Researcher: What surface does this nanobody cover on its target, the C-terminal domain of the capsular polysaccharide assembling protein CapF from Alphaproteobacteria?
The target: MIIKDIKKNFEDDRGIITDIITKERIDYVTIITNKKGAIRGNHYHKETIQYLYVLEGSILVASQFEGKEIEKKILNAGSLLFNEAYERHAIKSMEDSKLLILTRGLRGGKDYESDTYKLASPLIT
The starting nanobody: QVQLVESGGGLVQAGGTLKLSCAASGSMDSFLSMAWYRQAPGKQRELVASIVRKGIKVYADSVKGRFTISKDNAENTLYLRMNSLKPEDTAVYYCKAIIDDESGLNFYWGQGTQVTVSS

Folding the sequences together gives this model.
């Protein structure tokens, strides 16, 4: 998994400006809220490109490439996550959380699930 | 700023071989990931092959056993050797890099190189 703690671009008495992602076409911008303990993912994608930014709270992230060991990390607010294509991944909300999902894919509509391949053995339960 | 320039595309008969190159304008030592993607007309851009952290190589199911990804850090170049080409491999091929630098996490795409496989 690729993780970056995103640094602010500018701060003054009015607040902070932060660029989360640059130089990438984004077709969908989605907000997800999670209650503590919620689990999402346990899958991989072949074509969909997604970036996850933690707006609020914290999440446990697990990932695995086929034939490799499972990696786990806690992400807090301000972290950007990218999982590669064919990278198996799951998240568990460690507290109430709010996530920003940035998606690059084909066509409009709600057909994300057509490129979602569920794992027989979940990474997080 | 990093620039990625693909080359080596062209017209080839089915069963043929091509080698694609992606020249990076800066040192690849700071790259977290480099990949080849492709896009056929009317289709979504899809992974072909990637080199991710720790040198792990990932291949799409459709190209496994036929294509080989490699990189040369001294030449700042990513390669894709494509063997046993099929008409279904016809697409524009794009190089992608993910770079962690002082400005943050940056995502770069090349302009693409056309590969056309005739029957």

Modeller: It covers strands bearing the target's Ile2, Tyr51 and Phe82, and loops bearing Glu24, Phe65 and Glu84, using its framework as well as its CDR loops. Numbering is sequential along each chain, without an antibody scheme. All structures and outcomes here are computed, not measured. Each round is compared with the parent, the best design so far.

Researcher: With Tyr59Met, would the binder hold on more firmly?

Modeller: No, about as firmly, by prediction. This CDR2 tyrosine only grazes the target's Tyr86, and methionine makes no lasting contact, so little seems to be at stake. The parent stays.

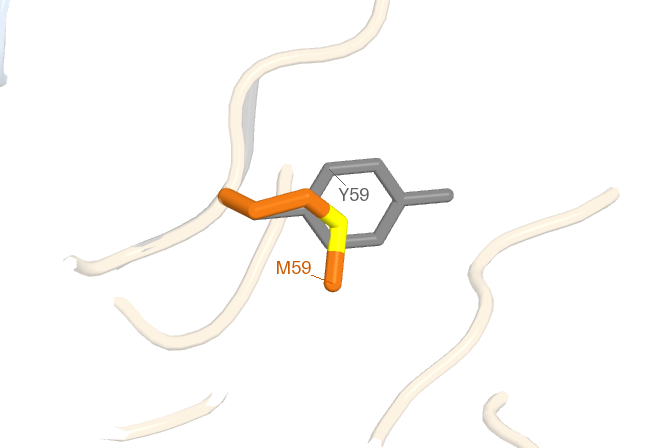
Tyr59Met, with the old side chain gray and the new one orange; target residues, blue in these close-ups, are too distant to appear. Each close-up shows one of several predicted models, with close polar atoms joined by dashes; the text follows the consensus of the predictions, so the two can differ.

Researcher: Should I expect Gly104Arg to boost binding?

Modeller: Yes, a boost is predicted. Glycine, in CDR3, hardly reaches the target's Lys4. Arginine hydrogen-bonds to the target's Asn9, and the binder's Ser103 gains a backbone-to-backbone hydrogen bond with Lys7. A long polar side chain plausibly helps tie the loop down. This becomes the parent.

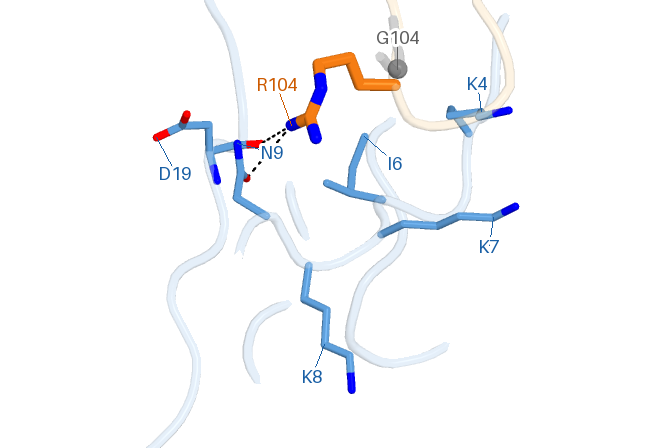
Gly104Arg with the target's Lys4, Lys7, Asn9 and Asp19.

Researcher: Is Ile98Phe harmful or helpful?

Modeller: Harmful, the models suggest. Both residues at this CDR3 position lie against the target's Ile2 and Phe82. The binder's Lys96 gains a salt bridge to Glu24, but its Ser103 loses the bond to Lys7. Perhaps the larger ring displaces the loop. Isoleucine stays.

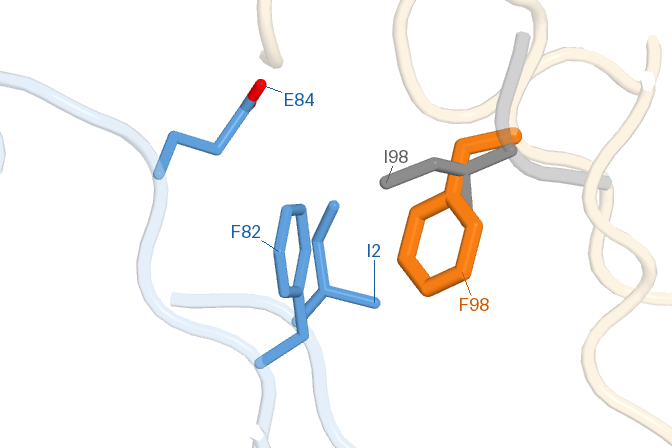
Ile98Phe with the target's Ile2, Phe82 and Glu84.

Researcher: Would Ser103Arg/Leu105Arg give a firmer hold?

Modeller: No, a looser one is predicted. CDR3 position 103 gives up its backbone bond to the target's Lys7. At 105, leucine rests on the target's Ile2 and Lys4, whereas arginine meets Ile2 and Leu80 and bonds to Ile3's backbone. The binder's Lys96–Glu24 bridge appears, but its Arg53–Glu71 and Arg104–Asn9 links go. Extra positive charge may sit badly among the target's lysines, though neither swap can be blamed alone. Both are dropped.

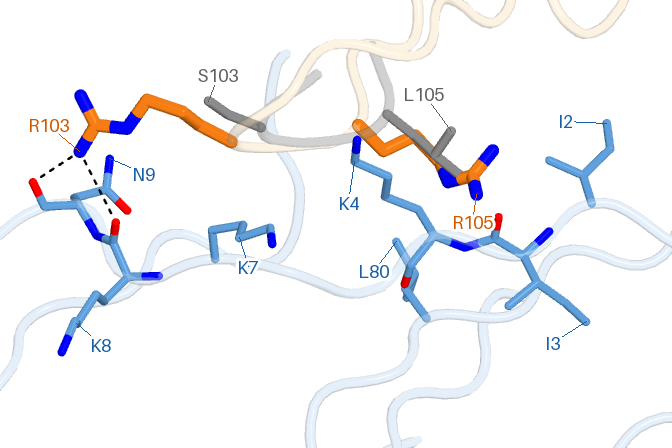
Ser103Arg/Leu105Arg with the target's Ile2, Ile3, Lys4, Lys7 and Leu80.

Researcher: Is a boost likely from Ser33Leu?

Modeller: Yes, the prediction improves. This CDR1 serine hydrogen-bonds to the target's Glu84, while leucine nestles against both Glu84 and Ile2. The binder's Tyr37 now bonds to Glu84, and its Leu47 and Ser50 close in on it. A few contacts go, including the binder's Lys54 bridge to Glu71. I infer that leucine extends the hydrophobic cover while the glutamate keeps a polar partner. It joins Arg104 in the parent.

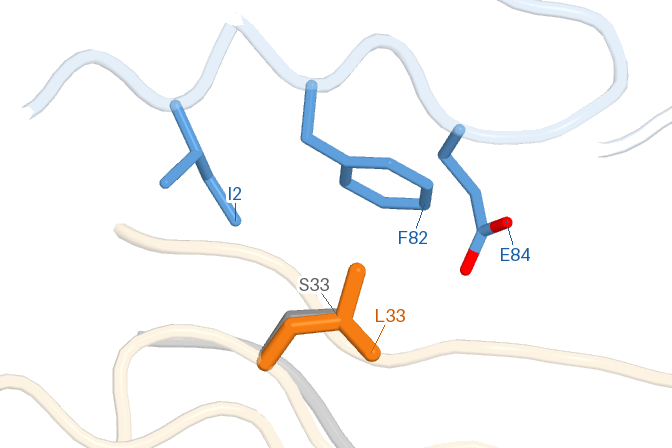
Ser33Leu with the target's Ile2, Phe82 and Glu84.

Researcher: Does Phe107Thr hurt or help?

Modeller: It is predicted to hurt. This CDR3 ring lies across the target's Ile21, Glu24 and Tyr51. Threonine keeps Glu24 and hydrogen-bonds to Tyr51, but leaves Ile21, and the binder's Arg104 loses a bond to Asp19's backbone. The new hydrogen bond seems a poor trade for the ring's broad contact. Phenylalanine stays.

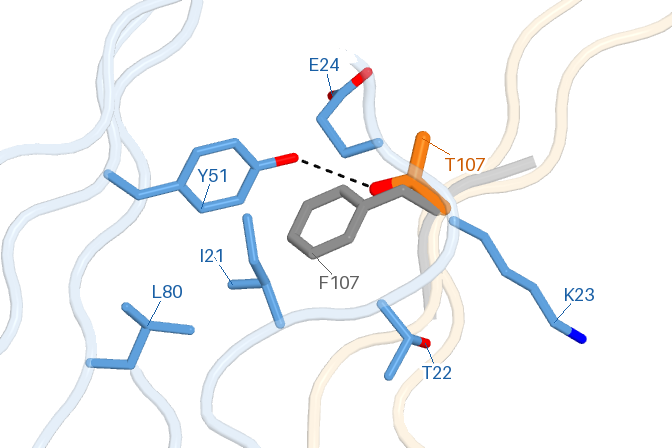
Phe107Thr with the target's Ile21, Glu24 and Tyr51.

Researcher: Would the binder grip more firmly with Ser103Ile?

Modeller: No, the modelled grip is about the same. Both residues touch the target's Lys7 and make the same backbone bond to it, which needs no particular side-chain group. The swap is not kept.

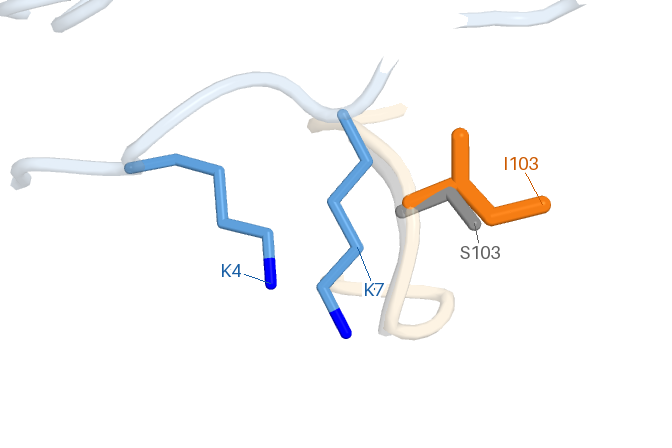
Ser103Ile with the target's Lys4 and Lys7.

Researcher: Should I expect a gain from Val52Leu?

Modeller: No, expect no real change. Either side chain at this CDR2 position leans on the target's Phe65, while the binder's Ile56 loses touch with Lys68. The extra carbon finds no new partner, and valine remains.

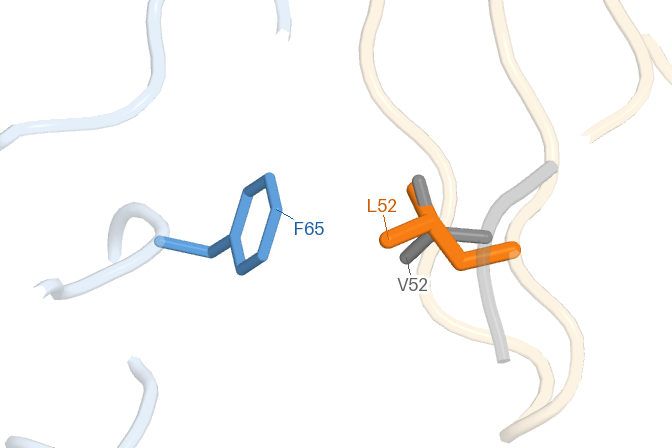
Val52Leu with the target's Phe65.

Researcher: Is Leu32Tyr/Ile98Leu harmful or helpful?

Modeller: Very harmful, by prediction. Tyrosine in CDR1 touches the target's Ile2, as leucine does. Leu98 touches Ile2 and Phe82, where this parent's isoleucine touches only Phe82. The binder's Lys54 and Lys96 even gain salt bridges, though its Ser50 leaves Glu84. These contacts don't explain so large a fall, and I can't assign it to either swap. Neither is kept.

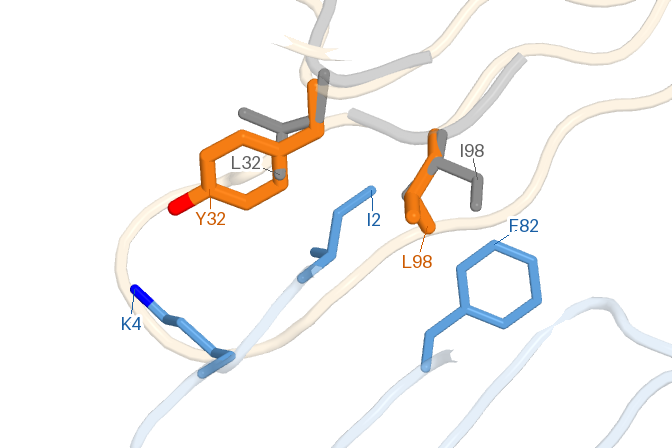
Leu32Tyr/Ile98Leu with the target's Ile2, Lys4 and Phe82.

Researcher: With Leu105Phe, would the hold be firmer?

Modeller: No, far weaker in the models. The ring keeps leucine's contacts with the target's Ile2 and Lys4 and adds Ile3, but the binder's Arg104 loses Asp19's backbone and its Ser50 loses Glu84. A rigid ring may fit this spot awkwardly and shift its neighbours. Leucine stays.

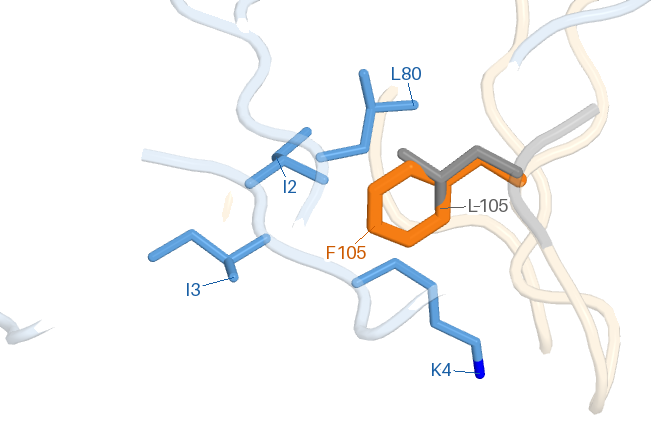
Leu105Phe with the target's Ile2, Ile3, Lys4 and Leu80.

Researcher: Should Ser103Ala boost binding?

Modeller: No, little change is expected. Alanine gives up serine's packing against the target's Lys7 but keeps the backbone bond, so the hydroxyl looks dispensable. The parent is unchanged.

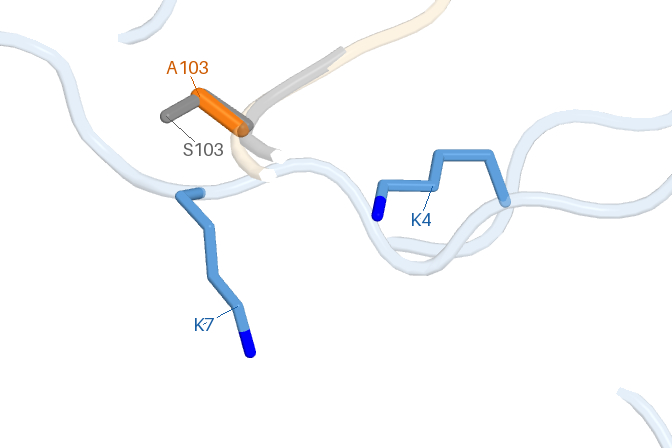
Ser103Ala with the target's Lys4 and Lys7.

Researcher: Is Glu102Tyr/Phe107Trp a help or a hindrance?

Modeller: A hindrance, by prediction. CDR3 position 102 keeps its backbone bond to the target's Lys4. Tryptophan retains phenylalanine's contacts and adds a hydrogen bond to Tyr51. However, the binder's Arg104 lets go of Asn9 and Asp19, and its Leu105 leaves Ile2. Added bulk may unsettle the loop, through either swap or both. Both are dropped.

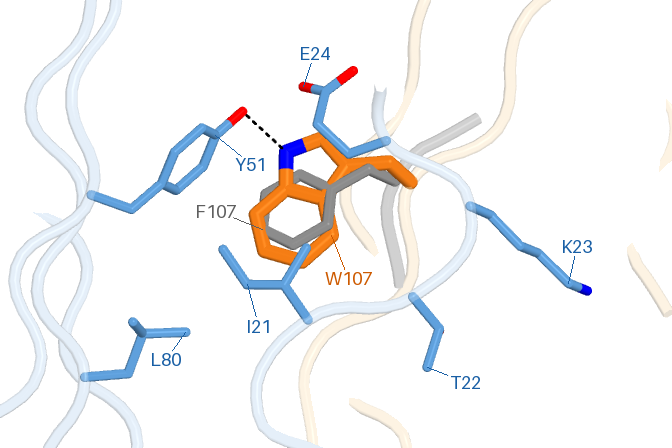
Phe107Trp with the target's Ile21, Glu24 and Tyr51.

Researcher: Would Asp101Gly/Ser103Ile make the binder hold more firmly?

Modeller: Yes, more firmly, the models say. Asp101 in CDR3 has no stable partner, whereas glycine bonds through its backbone to the target's Lys4, replacing the bond from the binder's Glu102. Ile103 keeps the Lys7 contacts and reaches Asn9, and the binder's Arg104 gains a salt bridge to Asp19. Glycine's flexibility may let the loop settle. Ser103Ile alone changes little, which points to the glycine or the combination, but the glycine is never tried alone. Both enter the parent.

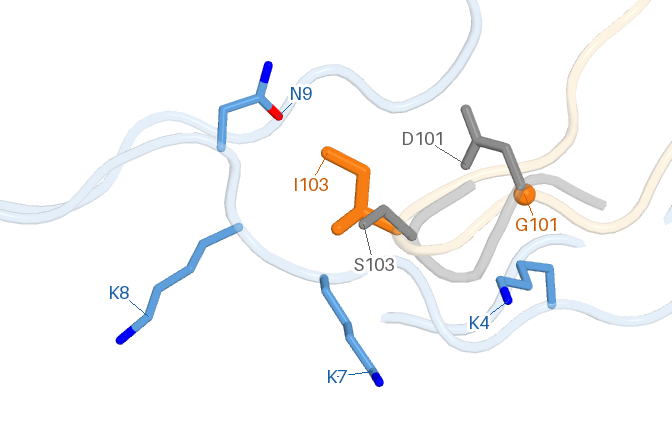
Asp101Gly/Ser103Ile with the target's Lys4, Lys7 and Asn9.

Researcher: Should I expect Ile98Trp/Glu102Arg to boost binding?

Modeller: No, expect a steep decline. Tryptophan meets the target's Ile2 and Phe82, as isoleucine does, and position 102 only brushes Lys4 and Lys7 either way. The binder's Ser50 replaces Tyr37 in bonding to Glu84, and its Lys96 pairs with Glu24 as Phe107 leaves it. Crowding at 98 or a positive charge near the lysines could be responsible. Neither swap is kept.

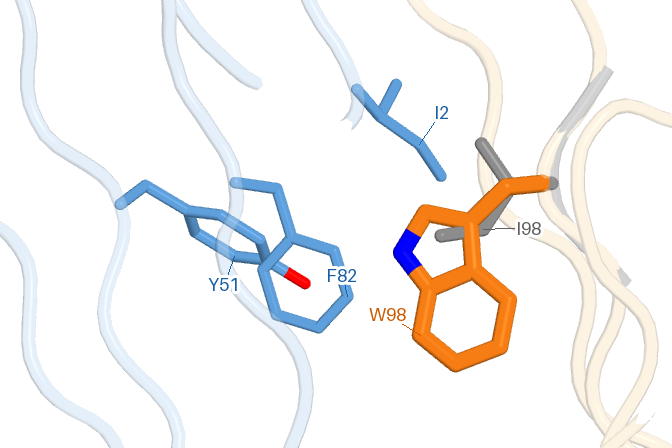
Ile98Trp with the target's Ile2, Tyr51 and Phe82.

Researcher: Is Leu105Tyr harmful or helpful?

Modeller: Very harmful, according to the prediction. Tyrosine keeps leucine's contacts with the target's Ile2 and Lys4, reaches Ile3 and hydrogen-bonds to its backbone. Despite small gains elsewhere, the binder's Ile98 loses Ile2. As with phenylalanine, I suspect a poor fit, though the contacts hardly account for the size of the drop. Leucine stays.

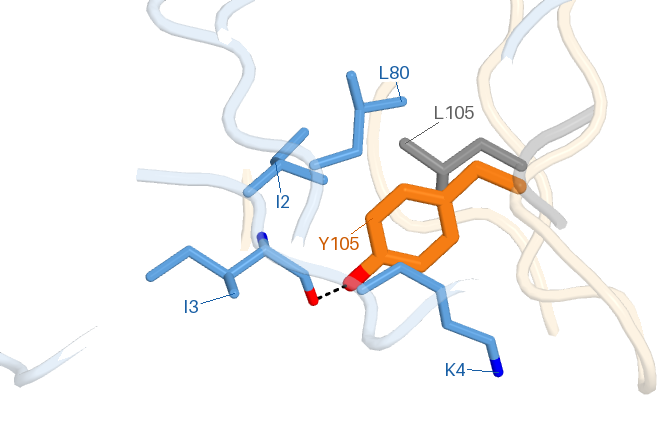
Leu105Tyr with the target's Ile2, Ile3, Lys4 and Leu80.

Researcher: Which design comes out best overall?

Modeller: The one carrying Ser33Leu/Asp101Gly/Ser103Ile/Gly104Arg. It is predicted to bind far better than the start, with a confidently modelled interface.
Its sequence: QVQLVESGGGLVQAGGTLKLSCAASGSMDSFLLMAWYRQAPGKQRELVASIVRKGIKVYADSVKGRFTISKDNAENTLYLRMNSLKPEDTAVYYCKAIIDGEIRLNFYWGQGTQVTVSS

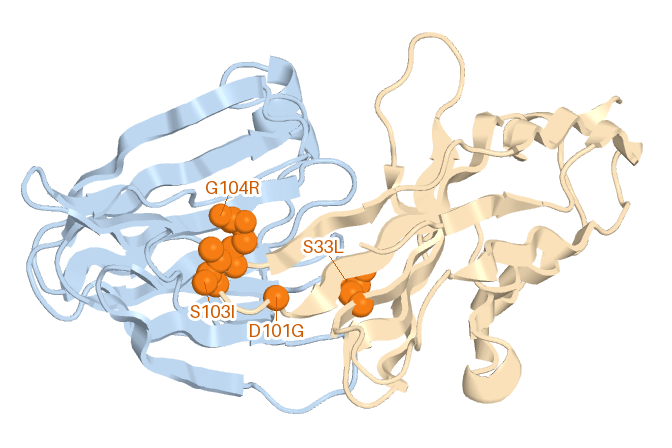
The final complex, with the target pale blue, the binder pale orange and the side chains that differ from the start as orange spheres.

Researcher: What does this target want from a binder?

Modeller: The predictions favor aliphatic side chains around the target's Ile2, supplied by the binder's Leu32, Leu33, Ile98 and Leu105. They also favor phenylalanine at binder position 107, across the target's Ile21 and Tyr51, and arginine at 104, reaching Asn9 and Asp19. CDR3 does best with its backbone bonded to the target's Lys4 and Lys7, and with Gly101 alongside Ile103, although serine and alanine also preserve the Lys7 bond.

Around that core, the binder's Tyr37 bonds to Glu84, its Asp100 and Asp61 pair with Lys4 and Lys46, and its CDR2 covers Phe65 and Tyr86, though most of those positions go unvaried. Positions 52 and 59 tolerate the swaps tried without gain.

The predictions argue against aromatic rings at 98 or 105 and against shrinking 107 to threonine. Less certainly, since these come in paired swaps, they disfavor tyrosine at 32, tryptophan at 107 and arginine at 102, 103 or 105. An added hydrogen bond or salt bridge is not enough by itself, as several designs gain one and are still predicted to bind less well.